# Substitutions in a minibinder against a Eubacterium DUF3427 protein

The target was a DUF3427 domain-containing protein from Eubacterium, possibly a single domain of it. The site consisted mostly of loops, mixing polar and basic side chains with some hydrophobic surface.

Target sequence: MELIRDKMYTREEVHDILAPETNFTKNSGTWGLHGIVRISNTDDFVFFSTEGAQQGDHKFDESITKEGVLSWQSQPRHHLESKVIQTLIHHNELVNNIYFFWRKTKKDKYIYLGRLAYISHDPYKECPVYFKWQIIDWENK

Starting 63-residue minibinder: GLREEAEERYEENFGEGSEGNEESAKLLKKLYPDIDFDDEDVDADDIDLEEFYRKAVAYFLSQ

Computed backbone of the complex, before any changes:
Amino acid sequence: MELIRDKMYTREEVHDILAPETNFTKNSGTWGLHGIVRISNTDDFVFFSTEGAQQGDHKFDESITKEGVLSWQSQPRHHLESKVIQTLIHHNELVNNIYFFWRKTKKDKYIYLGRLAYISHDPYKECPVYFKWQIIDWENK
Amino acid sequence: GLREEAEERYEENFGEGSEGNEESAKLLKKLYPDIDFDDEDVDADDIDLEEFYRKAVAYFLSQ
């Protein structure tokens, strides 16, 4: 089973495609609640983001440019030296995958937009940490 | 104890790598009745840790 760009998915559907050997519980656990999900025993990740909740003064979180550059925030408790943040800062898209899912509102399914390549992060901000990612194979809008 | 039970439920919902379970999901619904868990996916960022502990302990004491 393969993820298809621009197709809509629920968290459970994504879990069943990418980590079928583990259990999914709606509204509980990593797959059911987290915006950053590490696929068990890997350095691969899934990001679940909701753009609608980030409108207004939160311009940097979950915005995407015409060139497919994603401005993205980690979780509020993440420091620059957090283990997961160091993994993300050193992400190499030729070795591991980060799969990016986006939705407009909490009532929508997630749209799969593609895998991510690390561009940069702000080394002077934390809690949350601010990243720029290139959406791979993005078609300019 | 009650504090230990609250900590276990916290880890089942918010611990890295947790698969979760129905008991922990049910507790979240009890503690946050204004959130429509049936129509919305709730992120861990929507749940404050210290608030969760306070609500969970208060709920257990009321049982």

Initially, the end of binder helix 1 rested on target Leu33, and the following loop hydrogen-bonded to target Thr25, Ser28 and Thr30. A later, acidic binder loop formed salt bridges with target Arg11, Arg103 and Lys106.

Each step modified the best design so far, called the template. All structures, and every gain, loss or neutral effect, were computational estimates rather than measurements.

## 1. G17N

Binder loop residue Gly17 made a backbone hydrogen bond to target Thr30. Relative to the template, G17N did not appreciably alter the predicted association and was not kept. Asn17 only grazed Thr30, and the pose shifted. Binder Glu11 and Glu16 reached target Arg77 and His78 while binder Asn13 lost its contacts, so gains and losses may have cancelled.

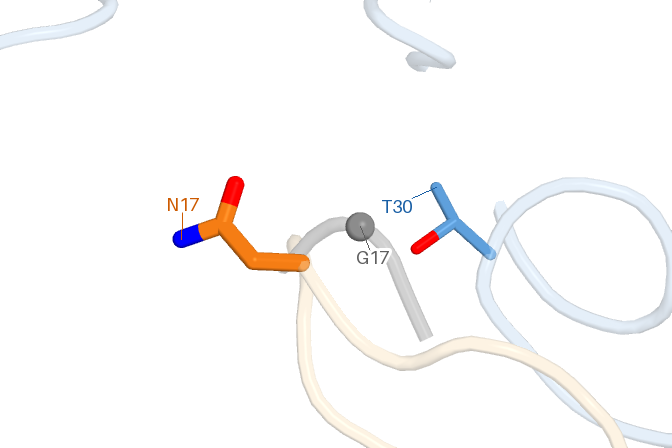
G17N beside target Thr30, with the old side chain gray, the new one orange and target residues blue. Each close-up shows one of several predicted models, with close polar atoms joined by dashes; the description keeps to bonds found in a majority of the models.

## 2. E19D

Binder loop residue Glu19 lay against target Thr22 and Asn23, hydrogen-bonding to Asn23 and Thr25. E19D was predicted to be affinity-neutral, and the template stayed. The shorter Asp19 merely brushed target Gly29 in a shifted pose, but new salt bridges to target Arg77 and Arg103 may have compensated.

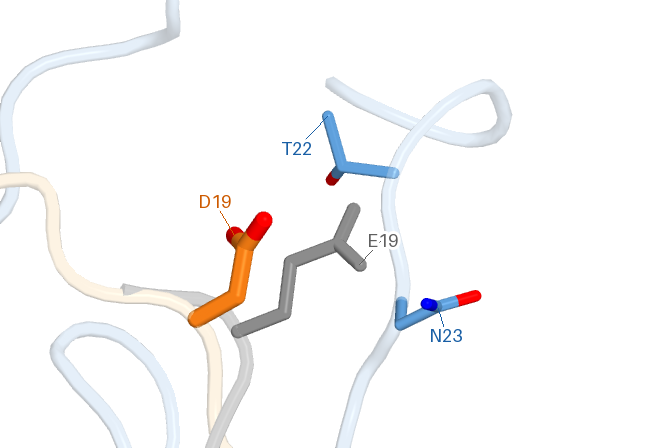
E19D with target Thr22 and Asn23.

## 3. N13H

Asn13, in binder helix 1, hydrogen-bonded to target Ser28 and Gly29 and leaned on Leu33. Following N13H, predicted binding was reduced, so Asn13 stayed. No reliable pose emerged. The bulkier ring may have fitted poorly against this target loop, but there were no contacts to confirm that.

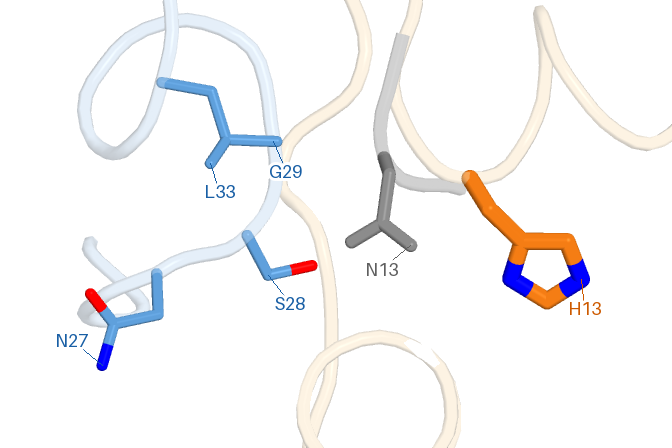
N13H with target Asn27, Ser28, Gly29 and Leu33.

## 4. F52L and Y53H

Phe52 and Tyr53, in binder helix 3, had no consistent target contact. Following F52L and Y53H, the binder was predicted to bind much more strongly, and it became the template.

The pose shifted, placing His53 against target Arg77 and Leu52 lightly against target Leu33. Binder Glu16 gained packing and a hydrogen bond with target His78, while binder Asn13 lost its contacts. The smaller side chains may have let helix 3 settle against the target, though neither substitution was tested alone.

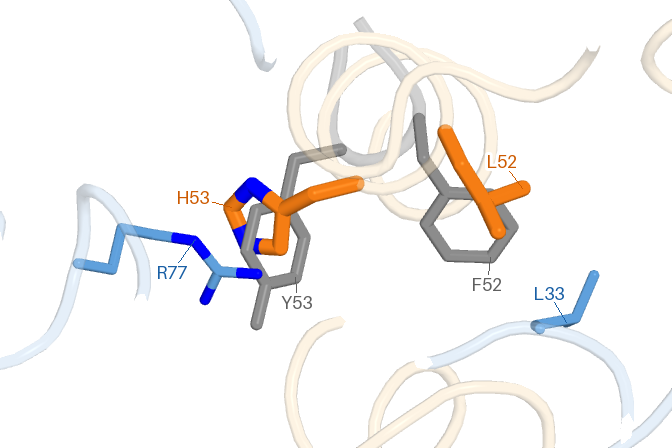
F52L and Y53H with target Leu33 and Arg77, the old binder overlaid on the new pose.

## 5. S24Q

Ser24, in binder helix 2, hydrogen-bonded to target Ser28. The S24Q variant's affinity was estimated to be close to the template's, and it was not kept. Gln24 retained that bond and also reached the backbone of target Gly29. However, the binder's first loop lost backbone hydrogen bonds to target Thr30, plausibly offsetting the gain.

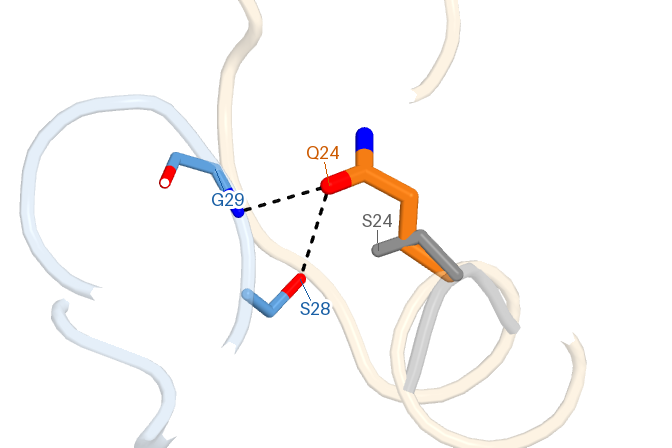
S24Q with target Ser28 and Gly29.

## 6. F37Y and D39E

In the binder's acidic loop, Phe37 rested on target Asn27 and Asp39 skimmed target Lys26. Relative to the template, F37Y with D39E weakened the predicted association, and both were dropped. In a shifted pose, Tyr37 scarcely met Asn27 and Glu39 lay against target Lys107. Binder Glu16 lost its hold on target His78, which may have contributed.

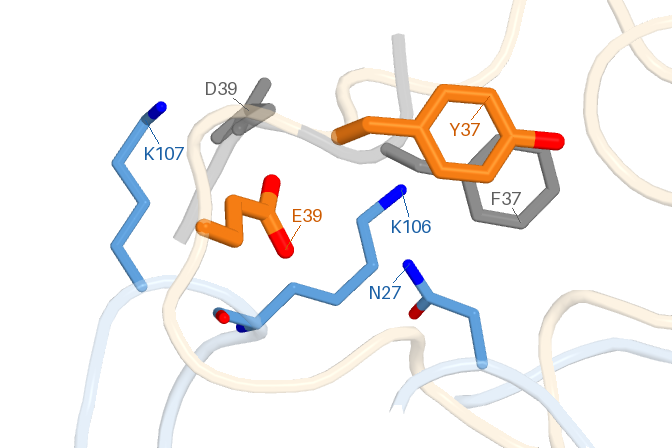
F37Y and D39E with target Asn27, Lys106 and Lys107, the old binder overlaid on the new pose.

## 7. F14Y and E51D

Phe14, in binder helix 1, made a backbone hydrogen bond to target His34, while Glu51 in helix 3 had no regular target partner. The F14Y and E51D pair was computed to be affinity-reducing and was discarded. Tyr14 kept the bond and added packing against target Leu33, and Asp51 stayed off the interface. Binder Glu16 again parted from target His78, a possible cause that could not be assigned to either substitution.

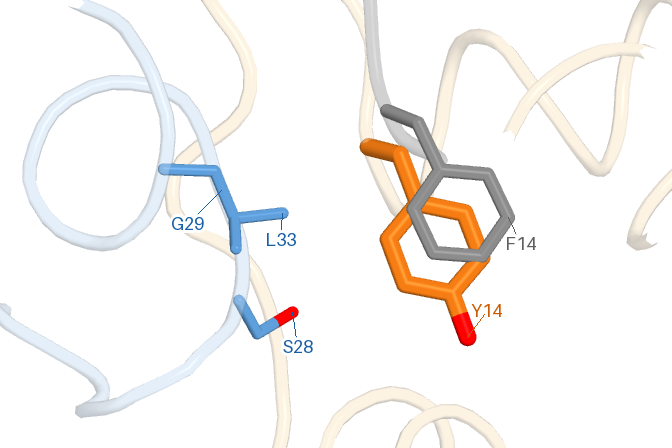
F14Y with target Ser28, Gly29 and Leu33.

## 8. S18L

Binder loop residue Ser18 hydrogen-bonded to target Thr30 through both backbone and side chain. Following S18L, modelled binding was reduced, so serine stayed. Leu18 kept the bond between the backbones but had no hydroxyl to offer. That may have loosened the loop, since nearby binder Glu16 also stopped packing against target His78.

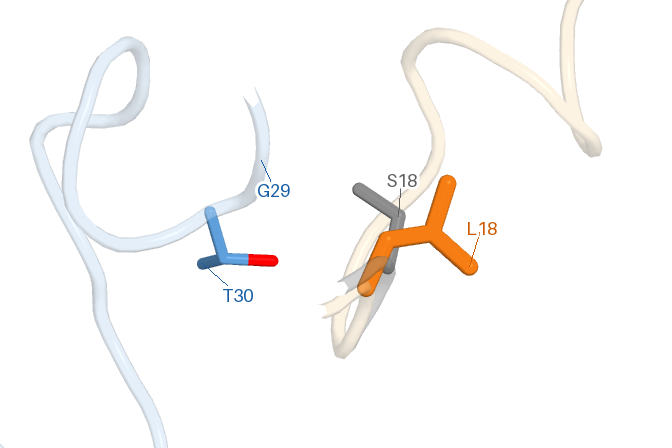
S18L with target Gly29 and Thr30.

## 9. G17N

In the template carrying Leu52 and His53, binder Gly17 still made its backbone hydrogen bond to target Thr30. Following G17N, the binder was expected to bind more strongly, and it became the template.

Asn17 only brushed target Thr30 and Arg38, and neighbouring hydrogen bonds to Thr30 disappeared, so the contacts did not explain the gain. The same substitution had been neutral in step 1, suggesting that its effect depended on the surrounding sequence and pose.

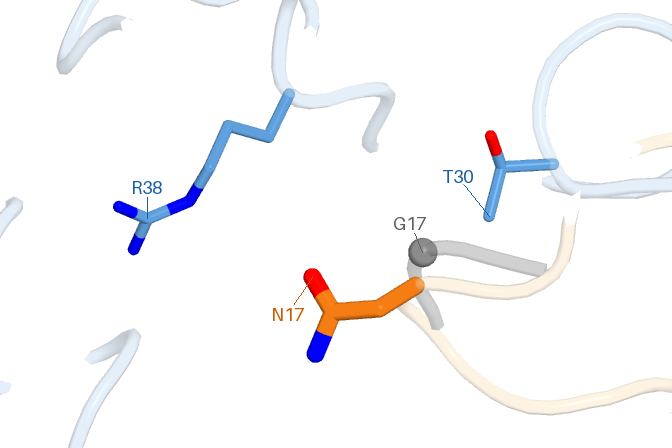
G17N with target Thr30 and Arg38.

## 10. D41W

Asp41, in the binder's acidic loop, made glancing contact with target Lys106. The D41W variant's affinity was estimated to be lower than the template's, and it was dropped. Trp41 lay against target Lys107, while binder Asp45 lost its hydrogen bond to target Thr50 and binder Phe37 its packing against target Asn27. A large neutral ring probably rearranged the loop along this basic surface.

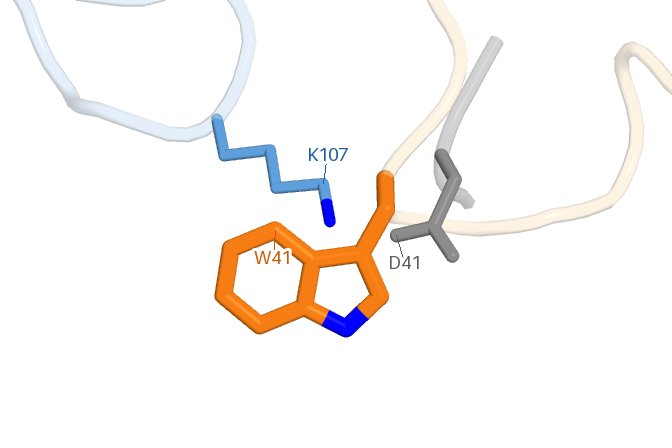
D41W with target Lys107.

## 11. E40V and I47K

Binder loop residues Glu40 and Ile47 lightly touched target Lys26 and Leu33, respectively. Relative to the template, E40V with I47K greatly weakened the predicted association, and neither was kept. The variant could not be placed reliably. Removing an acid near a lysine or putting a charge beside a leucine could each have been costly.

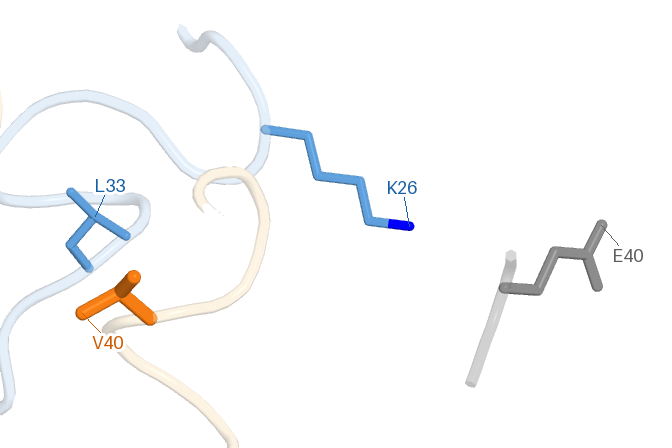
E40V with target Lys26 and Leu33, the variant overlaid on the earlier design's pose.

## 12. D48Q and L49N

Binder loop residue Asp48 sat against target Gln55 and hydrogen-bonded to the Gly56 backbone. Leu49, in binder helix 3, packed against target His34 and Gln55. D48Q with L49N was predicted to be strongly affinity-reducing, so the template stayed.

Gln48 preserved the old contacts. Asn49 left His34 and hydrogen-bonded to target Gln55 and Gln75, while binder Glu50 lost packing against Gln55 and Gly56. The new polar bonds apparently did not replace the lost packing, although removing Asp48's charge may also have mattered.

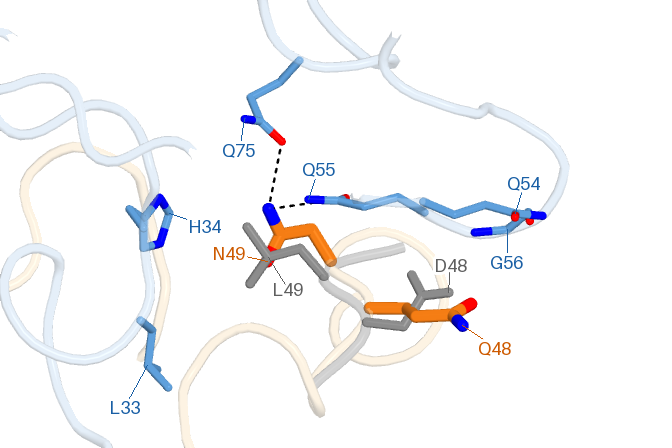
D48Q and L49N with target Leu33, His34, Gln54, Gln55, Gly56 and Gln75.

## 13. N17Q and D43E

In the binder's loops, Asn17 grazed target Thr30 and Arg38, and Asp43 formed a salt bridge with target Arg103. Following N17Q and D43E, computed binding was reduced, and both were discarded. Gln17 still grazed Thr30, but Glu43 lost the bridge, and binder Asp45 lost its bond to target Thr50. The acidic loop may have needed the shorter side chain, though D43E was not isolated.

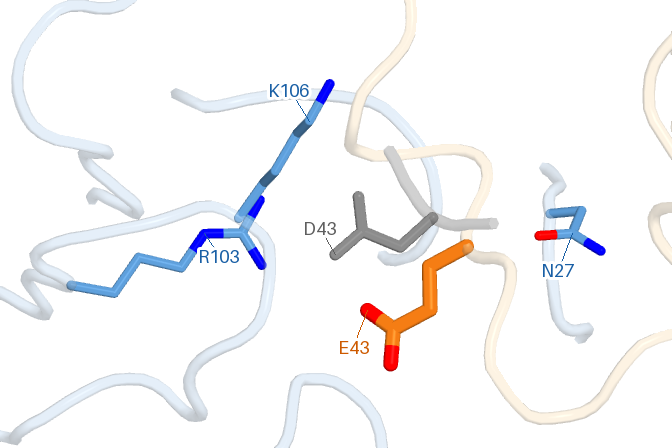
D43E with target Asn27, Arg103 and Lys106.

## 14. A25D and E50F

Ala25, in binder helix 2, just reached target Thr25 and Ser28. Glu50, in helix 3, lay across target Gln55, Gly56, Pro76 and Arg77, forming a salt bridge with the arginine. Following A25D and E50F, the binder was predicted to bind more strongly, and it became the template.

Asp25 hydrogen-bonded to Ser28 in place of binder Asn21 and Ser24. Phe50 covered the same patch as the glutamate had, while binder Glu7 and Glu11 took over the pairing with Arg77. An aromatic ring plausibly suited the glycine and proline surface, but either substitution could have driven the gain.

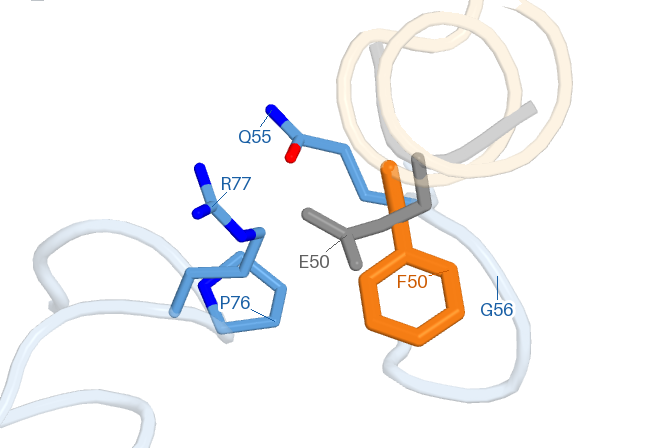
E50F with target Gln55, Gly56, Pro76 and Arg77.

## 15. I47E

Binder loop residue Ile47 now rested against target Leu33. The I47E variant's affinity was estimated to be far below the template's, so isoleucine stayed. No dependable pose was found. Together with the lysine in step 11, this single substitution suggested that the position needed a hydrophobic side chain, since shielding a charge from water is costly.

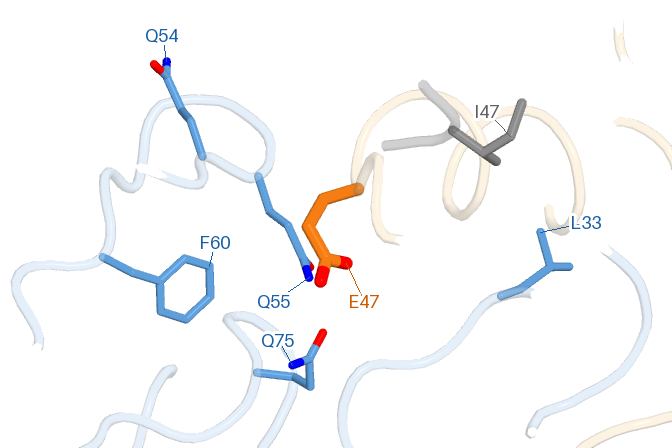
I47E with target Leu33, Gln54, Gln55, Phe60 and Gln75, the variant overlaid on the earlier design's pose.

## 16. E7L and L49R

Glu7, in binder helix 1, formed a salt bridge with target Arg77, and binder Leu49 leaned on target His34. Relative to the template, E7L with L49R sharply weakened the modelled association, and both were dropped. The pose was uncertain. Leucine could not form the bridge, and a long, positive arginine may have fitted badly beside His34.

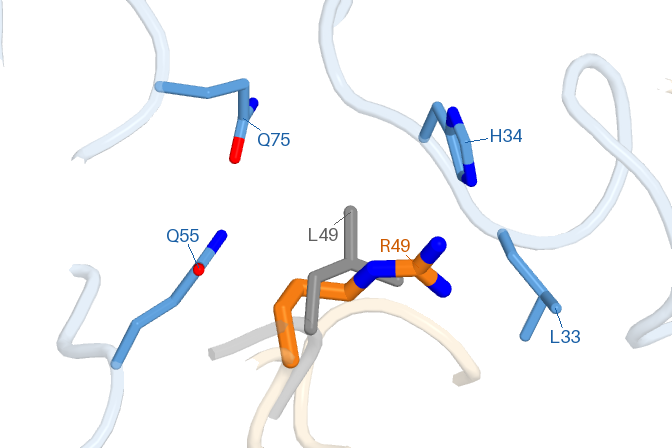
L49R with target Leu33, His34, Gln55 and Gln75.

## 17. G15D and L49F

Binder loop residue Gly15 skimmed target Thr30 and His34, while binder Leu49 packed against His34. G15D with L49F was computed to be strongly affinity-reducing and was not kept.

Asp15 made the same faint contacts. Phe49 reached both His34 and target Leu33, but binder Ile47 lost its packing against Leu33. The larger ring may have displaced it, although replacing a flexible glycine could also have strained the first loop.

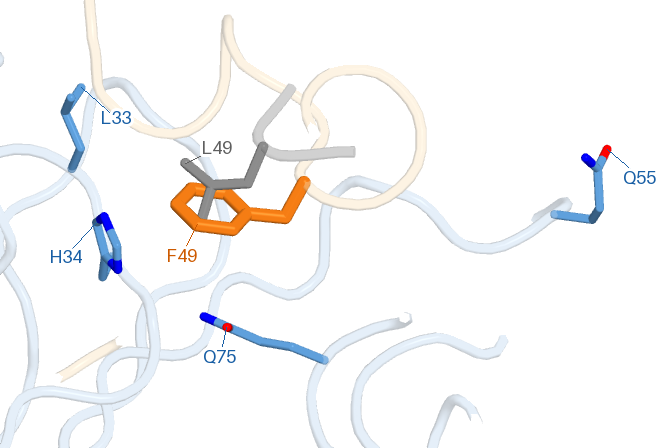
L49F with target Leu33, His34, Gln55 and Gln75.

## 18. E11I and L49Q

Glu11, in binder helix 1, formed a salt bridge with target Arg77, and binder Leu49 sat against target His34. Following E11I and L49Q, predicted binding was greatly reduced, and the template stayed. No trustworthy pose resulted. Losing the acid, making position 49 polar, or both could have been responsible.

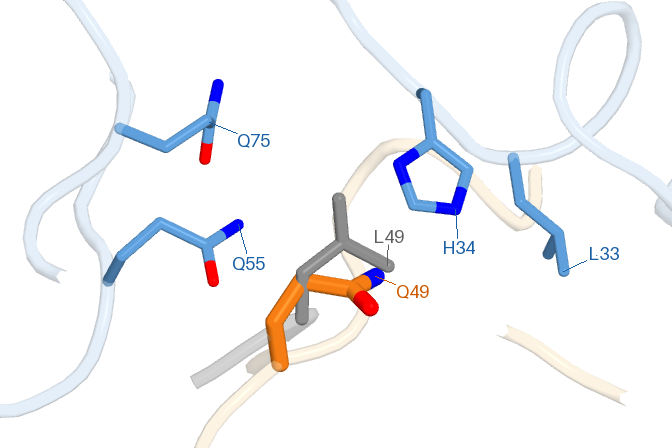
L49Q with target Leu33, His34, Gln55 and Gln75.

## What the predictions favored

The best design came from step 14 and carried G17N, A25D, E50F, F52L and Y53H. It was predicted to bind far better than the start, with a confidently modelled interface.

Final sequence: GLREEAEERYEENFGENSEGNEESDKLLKKLYPDIDFDDEDVDADDIDLFELHRKAVAYFLSQ

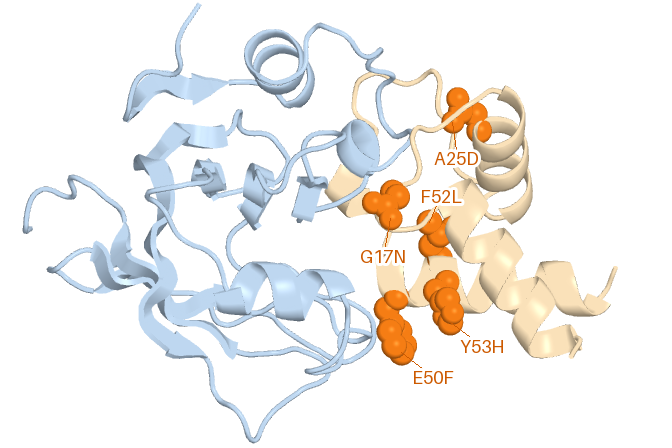
The final complex, with the target pale blue, the binder pale orange and side chains that differ from the start as orange spheres.

The predictions favored hydrophobic side chains around the start of binder helix 3: Ile47 against target Leu33, Leu49 against target His34, and Phe50 over target Gln55, Gly56, Pro76 and Arg77. The evidence was cleanest for Ile47. Polar, charged and aromatic replacements of Leu49 all accompanied large losses, though always alongside another substitution. Further along, Leu52 and His53 were jointly preferred to larger aromatics.

Around that patch, the favored design used acids. Binder Glu7 and Glu11 paired with target Arg77, binder Asp43 and Asp45 with target Arg103, and binder Asp46 with target Lys106. Binder Glu16, Ser18, Asp25 and Asp48 added hydrogen bonds to target His78, Thr30, Ser28 and Gly56, respectively. Binder Asn17 helped only after helix 3 had changed.

The predictions argued against a charge at binder position 47, replacing Leu49, and bulky hydrophobic residues at loop positions 18 and 41. Even conservative pairs of substitutions reduced predicted binding when they disturbed the contacts with target His78 or Arg103.